Researcher: How does a nanobody grip a surface where oily and aromatic side chains lie among charged ones? That is the problem at this site on a DCD domain-containing protein from Davidia involucrata.

The target sequence is: MFRSRFTIRPKFHPWSTRFSMEYGEEENGIVGRFLEAGAIFMSNIATKSECFKRKLFGLPSAQANFVKHVKAGMLLFLFEFERRELYGVFRACSNGSMNIVPHAFSSSRKQFPAQVRFTLLRDCRPLYEHEFRDAIKNNYFSLKKFNFGLFENQVRKLMWFNFHEF

The starting nanobody is: QVQLQESGGGLVQAGGSLRLSCAASGSVSDLATMGWYRQAPGKQRELVAAIRSNGITKYANSVKGRFTISRDNAANTVYLQMNSLKPEDTAVYYCNVKQPPGLFGMVDYWGQGTQVTVSS

Computed backbone of the complex, before any changes:
């Protein structure tokens, strides 16, 4: 089971005005890049392997609007829901769209046509839920379920926990 | 900028206890990781204990079970409770704050150090 109720979040849209915002004003002049909002994608243990082989994340067609708001350059994370581990850090290298790789994940009974290509920025050890929960606390709408869209501050927190080890 | 002030060091007999405190002031991030390092004469500075803003801790193997790190986020203060002290714990103990300057990178801030001496 790859998708649940995580996709029903009608009043939350993390990409609208925040795509134009940047934390750290001095970086505009040097790098010319600012942090955009990010996204979490989901897999189980089996489809995680296919995600990494294809460098592709996918969600069911019901998530098409969410995925179509993912832009190249956004930071991405993968939630593997069986072990409840968060993998990172990735960067979208395509816009989200339908059927980038037709029939990807076809061994599953469900179809995952809402897709995005990614590259790996850093291969960090996965975060366990007690390590990442506070960073995305406001995304939880039940004990175990949370929205996948990320505000800029949440991306910054997840980056810190993934890049910074003790 | 972050400024760190350690206190609580001193001389203690083996088996004794000390509690170190470090108050951080200035632009302390809500993401700051706070910790303690130590340096004995002729040795490299080593991690003793660290605590993340979310409460997750890490300890050096040589101090597990004897030392406890804690923090008061409202006061931006980190503590190190040191029990069952051994002569090998003798060192200058440094408070450390690690925090992000922006999306990427890490900035270290260090205290001036407090001497801990454990006599036999």
């Amino acid at each position: 089971m790859f998708r649940s109720r995580f996709t029903i979040r009608p009043k939350f849209h993390p990409w609208s005005t925040r795509f134009s915002m940047e934390y750290g004003e001095e970086e505009n002049g040097i790098v010319g890049r600012f942090l955009e909002a990010g996204a979490i994608f989901m897999s189980n243990i089996a489809t995680k392997s296919e995600c990494f082989k294809r460098k592709l994340f996918g969600l069911p067609s019901a998530q098409a609007n969410f995925v179509k708001h993912v832009k190249a350059g956004m930071l991405l994370f993968l939630f593997e829901f069986e072990r409840r581990e968060l993998y990172g850090v990735f960067r979208a290298c395509s816009n989200g769209s339908m059927n980038i790789v037709p029939h990807a994940f076809s061994s599953s009974r469900k179809q995952f046509p809402a897709q995005v290509r990614f590259t790996l920025l850093r291969d960090c050890r996965p975060l366990y839920e007690h390590e990442f929960r506070d960073a995305i606390k406001n995304n939880y709408f039940s004990l175990k379920k949370f929205n996948f869209g990320l505000f800029e501050n949440q991306v910054r927190k997840l980056m810190w926990f993934n890049f910074h080890e003790f | 900028q972050v400024q760190l002030q350690e206190s609580g060091g001193g001389l203690v007999q083996a088996g004794g206890s000390l509690r170190l405190s470090c108050a951080a002031s200035g632009s302390v991030s809500d993401l700051a990781t706070m910790g303690w390092y130590r340096q004995a004469p002729g040795k490299q500075r080593e991690l003793v204990a660290a605590i993340r803003s979310n409460g997750i801790t890490k300890y050096a193997n040589s101090v597990k079970g004897r030392f406890t790190i804690s923090r008061d986020n409202a006061a931006n203060t980190v503590y190190l409770q040191m029990n069952s002290l051994k002569p090998e714990d003798t060192a200058v103990y440094y408070c450390n704050v690690k925090q992000p300057p922006g999306l990427f990178g890490m900035v270290d801030y260090w205290g001036q150090g407090t001497q801990v001496t454990v006599s036999s």

Modeller: It has to cover the greasy groups while leaving the charges water or a partner. Every structure and binding outcome here is a prediction from a modelled interface, not a measurement. Numbering runs sequentially along each chain, without an antibody scheme.

Researcher: Take P101S+L103Y in the binder's CDR3. P101 has no steady contact, while L103 rests against target R156 and M159.

Modeller: Computed binding goes up, and this becomes the current lead. Y103 keeps both partners and S101 makes no lasting contact, though binder D30 loses its salt bridge to target R156. A broad ring may cover those long side chains better, but serine could also help by relaxing the loop.

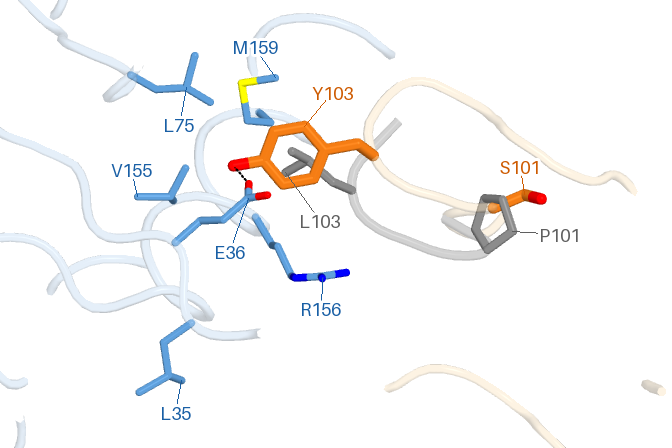
L103Y+P101S near target L75, V155, R156 and M159, with old side chains gray, new ones orange and target residues blue. Dashes in these pictures mark polar contacts in a single prediction; the text follows the consensus of the predictions, so the two can differ.

Researcher: What about L31Q+Q99I? In CDR1, L31 lies against target K157 and W160, with a backbone hydrogen bond to W160. In CDR3, Q99 only grazes W160.

Modeller: The pair is predicted to destabilize the complex greatly and is dropped. No reliable pose emerges. Glutamine may cover the tryptophan poorly, or isoleucine may distort CDR3.

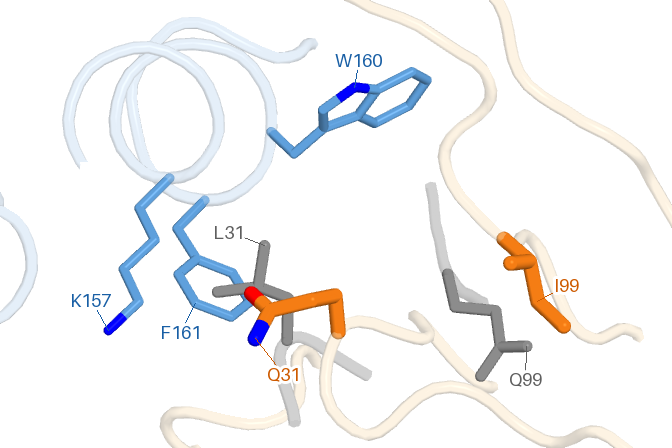
L31Q+Q99I beside target K157, W160 and F161.

Researcher: Consider V28T+A32I+F104Y+M106T. V28 and A32 in CDR1 have no steady partners. In CDR3, F104 touches target L121, M159 and F163, and M106 touches target W160.

Modeller: Computed binding goes up, so all four enter the current lead. T28 still has no steady partner, but I32 reaches target K157, W160 and F161. Y104 keeps the ring's packing and adds a backbone hydrogen bond to target H164, while T106 hydrogen-bonds to W160. Elsewhere, binder D30 pairs with target K157, binder S53 bonds to target D134, and binder L31 loses its contacts. Fuller packing and new polar bonds plausibly help, though no single edit can take the credit.

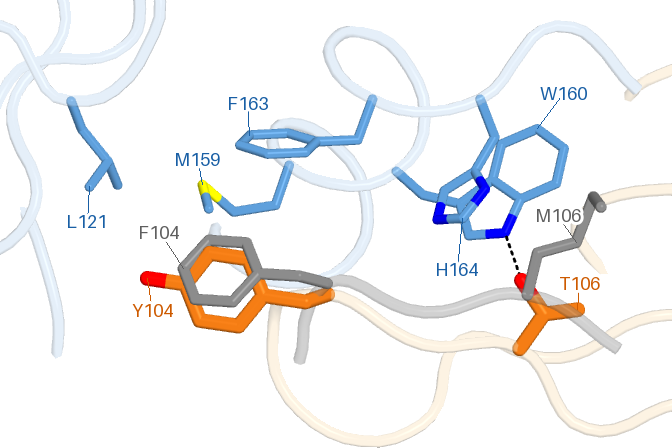
F104Y+M106T with target L121, M159, W160, F163 and H164.

Researcher: And K98S+Y103V, both in CDR3? K98 leans on target F166, and Y103 now spans target L75, E152, V155, R156 and M159.

Modeller: Computed binding goes down sharply, leaving the current lead in place. The model cannot settle on a pose. Both edits shorten a contacting side chain, so lost reach at either could be responsible.

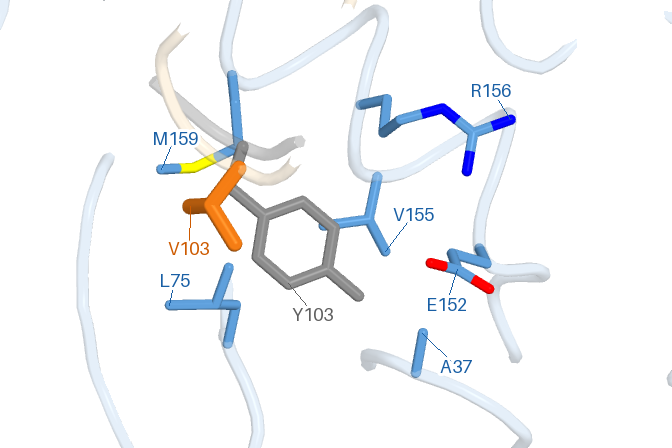
Y103V laid onto the earlier design's pose, among target L75, E152, V155, R156 and M159.

Researcher: What does G102T do alone? This CDR3 glycine just brushes target R156.

Modeller: It is predicted to destabilize the complex severely, with no trustworthy pose, so glycine stays. So faint a contact hardly explains that. Perhaps the loop needs a bend that glycine allows, or has no room for a side chain.

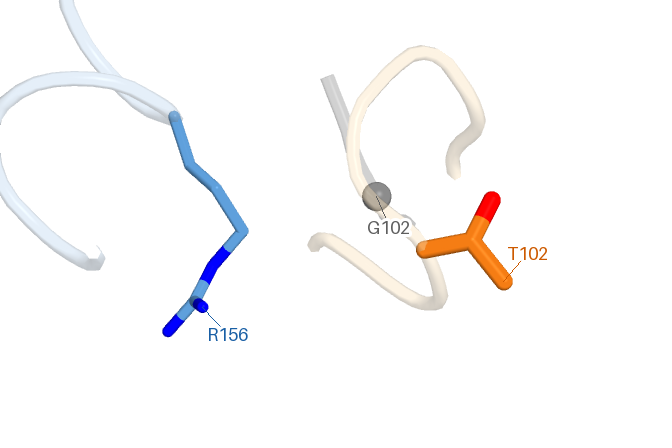
G102T laid onto the earlier design's pose, beside target R156.

Researcher: Take I32D+G102K+Y103M+Y104I. I32 sits against target K157, W160 and F161, and G102 skims R156. Y103 covers the patch around target V155, and Y104 the one around F163.

Modeller: Computed binding goes far down, and none is kept. There is no dependable pose to inspect. The edits put a charge against aromatic rings, replace the glycine and remove both tyrosine rings, any of which might be costly.

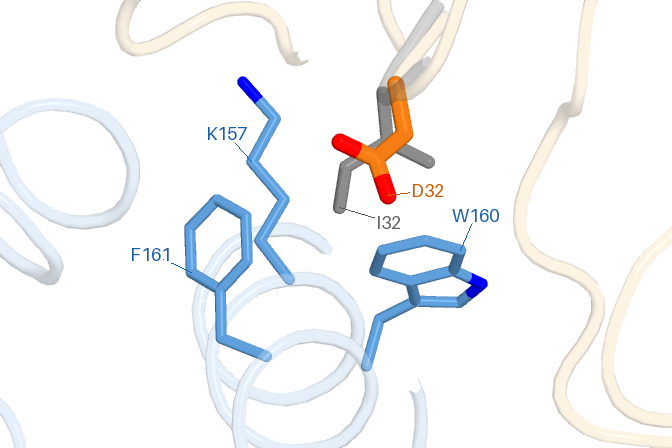
I32D laid onto the earlier design's pose, facing target K157, W160 and F161.

Researcher: How does T33I fare? This CDR1 threonine touches target F166.

Modeller: It is predicted to destabilize the complex markedly, so it is set aside. I33 touches both W160 and F166 on the target, but binder K98 loses F166. The larger side chain may crowd its neighbours despite making a new contact.

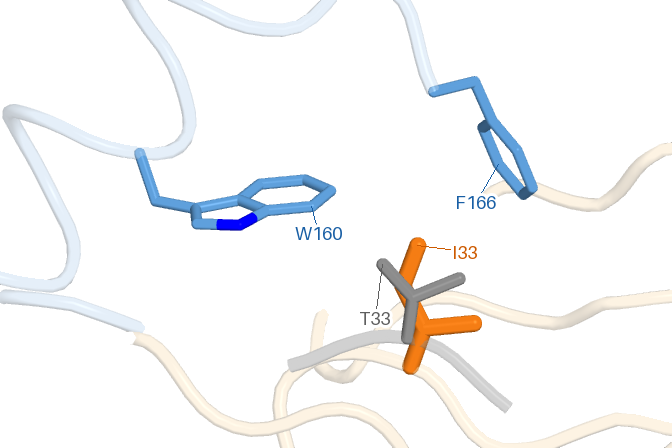
T33I with target W160 and F166.

Researcher: What of Y103G+Y104N? Both rings touch target M159, with Y103 extending to L75 and Y104 to L121 and F163.

Modeller: Computed binding goes down steeply, and the tyrosines stay. No convincing pose forms, probably because glycine and a small amide cannot cover that much nonpolar surface.

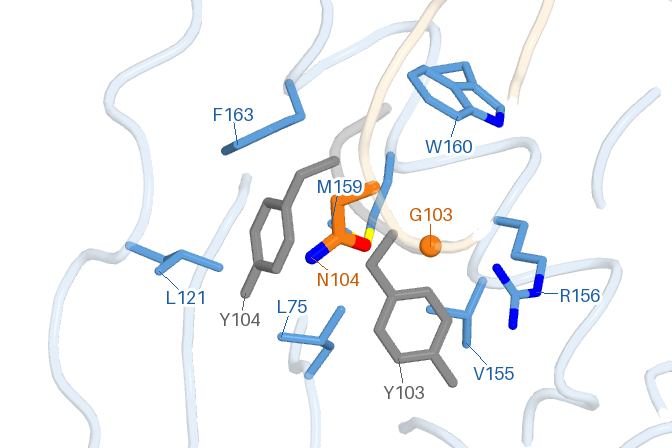
Y103G+Y104N near target L75, L121, V155, R156, M159 and F163.

Researcher: Then I32L, which replaces the isoleucine lying against target K157, W160 and F161?

Modeller: The swap is predicted to destabilize the complex greatly, and isoleucine remains. L32 holds only W160. Binder S53 also loses its bond to target D134, and binder I56 leaves target E131. The isomers are similarly greasy, so the position of the branch probably matters, with effects reaching CDR2.

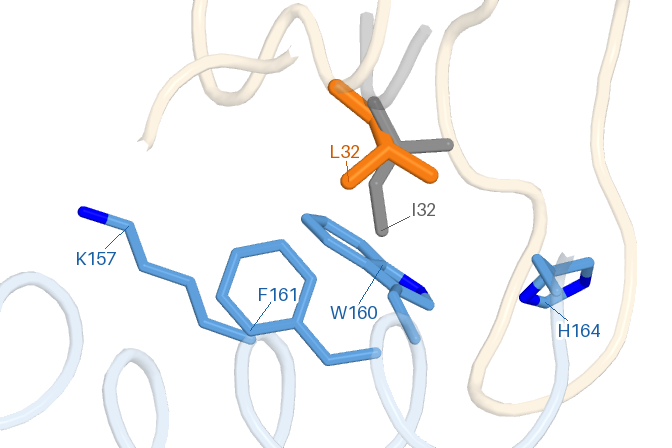
I32L beside target K157, W160, F161 and H164.

Researcher: Y103L restores the starting residue where tyrosine touches target L75, E152, V155, R156 and M159. What happens?

Modeller: Computed binding goes down heavily, so the current lead stands. L103 retains only L75. Binder P100 gains target R156, but binder D30 loses target K157. This isolates the tyrosine's value in the current lead, where its ring seems to span a patch too wide for leucine.

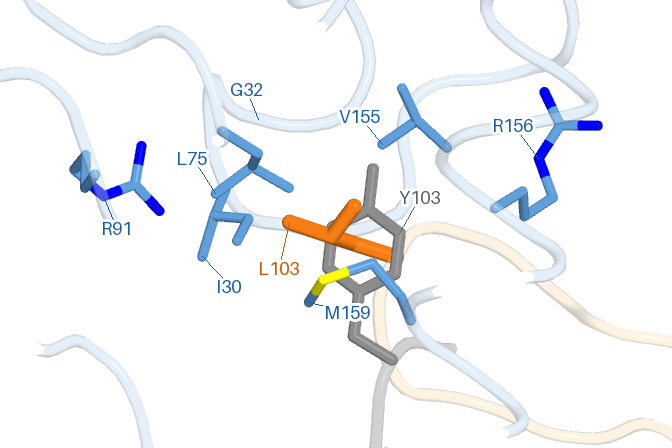
Y103L near target L75, R91, V155, R156 and M159.

Researcher: And Y103R, at that same patch containing target E152 and R156?

Modeller: Arginine is predicted to destabilize the complex badly and is not kept. Its pose is unresolved. It could in principle pair with E152, but it would also bring positive charge near R156 and cover the nonpolar residues less well.

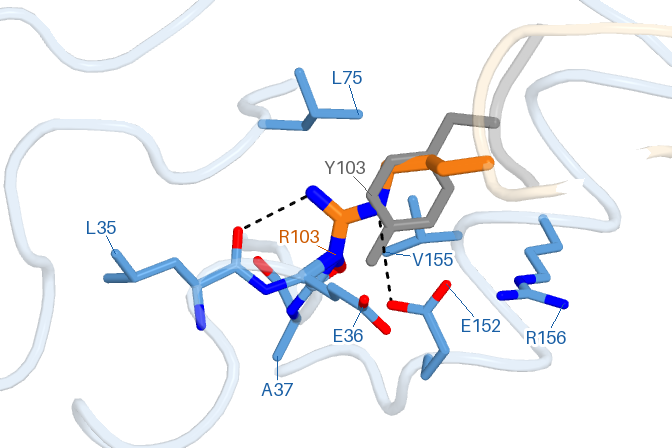
Y103R among target A37, L75, E152, V155 and R156.

Researcher: What about T106P in CDR3, where threonine hydrogen-bonds to target W160?

Modeller: Computed binding goes down a long way, with no credible pose, and threonine stays. Proline has neither a hydroxyl nor a backbone NH and restricts the loop, so bonding and shape may both suffer.

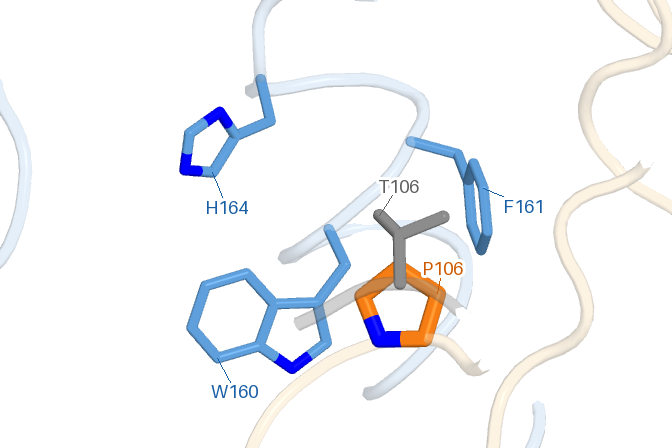
T106P near target W160, F161 and H164.

Researcher: Consider T33A, at the CDR1 threonine that rests on target F166.

Modeller: It is predicted to stabilize the complex and joins the current lead. A33 now touches target W160, as does binder R52, and binder P100 gains target R156. Binder D30 lets go of target K157, and binder I56 of F166. With alanine ahead of threonine and isoleucine well behind, a small side chain seems to let the surfaces settle together.

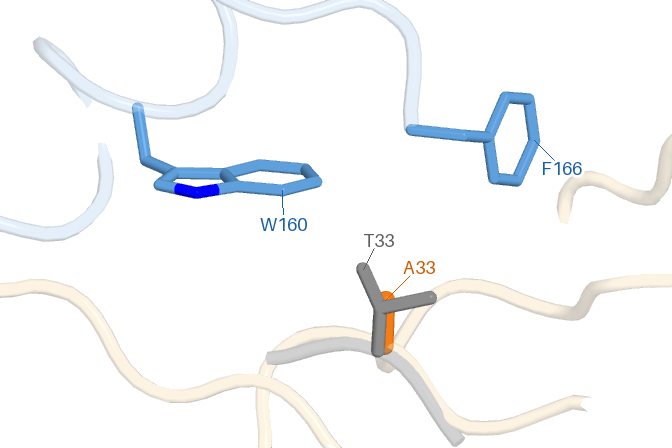
T33A with target W160 and F166.

Researcher: What does I51R do in CDR2? I51 hardly reaches target F166.

Modeller: Computed binding is essentially unchanged, and the current lead keeps isoleucine. R51 is just as marginal against F166, suggesting that this side chain contributes little to the interface.

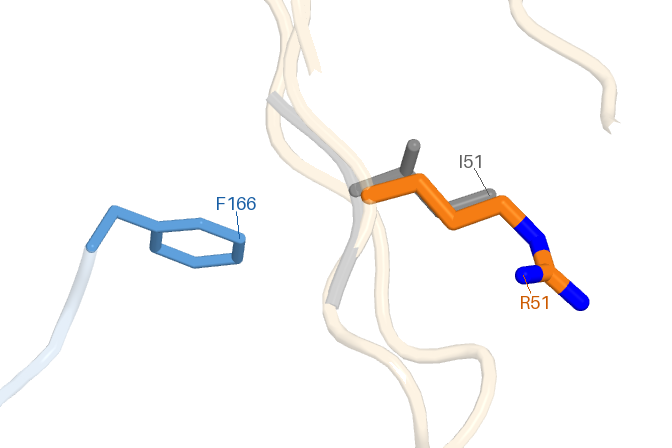
I51R near target F166.

Researcher: And T106A, at the threonine hydrogen-bonded to target W160?

Modeller: Computed binding goes down sharply, so T106 remains. A106 scarcely meets W160, binder P100 loses that ring too, and binder Y104 loses a hydrogen bond it makes to target R91 in the current lead. Alanine and proline both lack the hydroxyl, which suggests that the threonine's bond helps position CDR3.

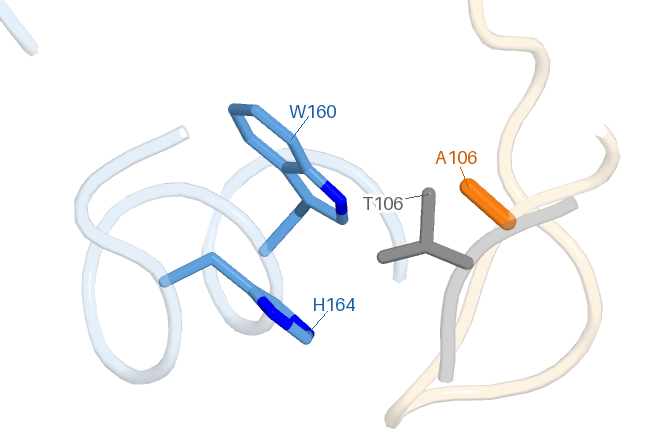
T106A beside target W160 and H164.

Researcher: How about Y104G? That tyrosine bonds to target R91, lies against L121, M159 and F163, and bonds through its backbone to H164.

Modeller: It is predicted to destabilize the complex, plainly though less severely than T106A, and is dropped. G104 keeps only the backbone bond to H164. Target F166 gains binder I56 and loses binder K98. Losing the ring's packing and its bond to R91 probably costs binding, while the surviving backbone bond may limit the damage.

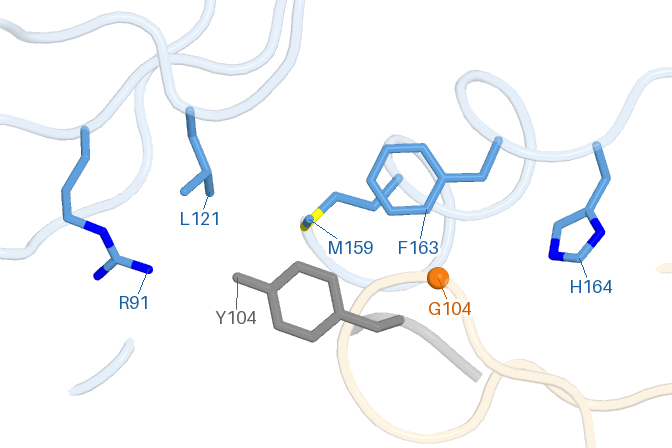
Y104G with target R91, L121, M159, F163 and H164.

Researcher: Which design is best overall?

Modeller: The one carrying V28T+A32I+T33A+P101S+L103Y+F104Y+M106T. Its computed binding is far above that of the start, and its interface is confidently modelled.

Its sequence is: QVQLQESGGGLVQAGGSLRLSCAASGSTSDLIAMGWYRQAPGKQRELVAAIRSNGITKYANSVKGRFTISRDNAANTVYLQMNSLKPEDTAVYYCNVKQPSGYYGTVDYWGQGTQVTVSS

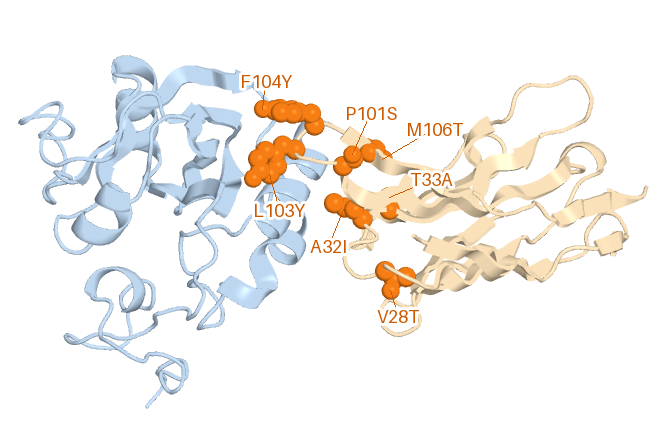
The whole final complex, with the target pale blue, the binder pale orange and side chains that differ from the start as orange spheres.

Researcher: So what does this target want from a binder?

Modeller: The predictions favor close, well-shaped cover of its helical face from R156 to F163. Target W160 is central, met by binder I32, A33, R52, P100 and T106. Position 32 suits isoleucine, 33 a small side chain, and 106 a threonine that can hydrogen-bond. Binder 103 favors tyrosine across target L75, V155, R156 and M159, and 104 a ring against target L121, M159 and F163, with a hydroxyl available for R91. Glycine is favored at 102.

Around that core, binder D30 pairs with target R156, binder S53 and N54 bond to target D134 and E131, and binder K58 and K98 flank target F166, though none of these is tested alone. The predictions argue against bulk at 33, threonine at 102, leucine or arginine at 103, and stripping away the ring at 104 or the hydroxyl at 106. Even leucine for isoleucine at 32 is disfavored, so a greasy side chain appears to need the right shape as well.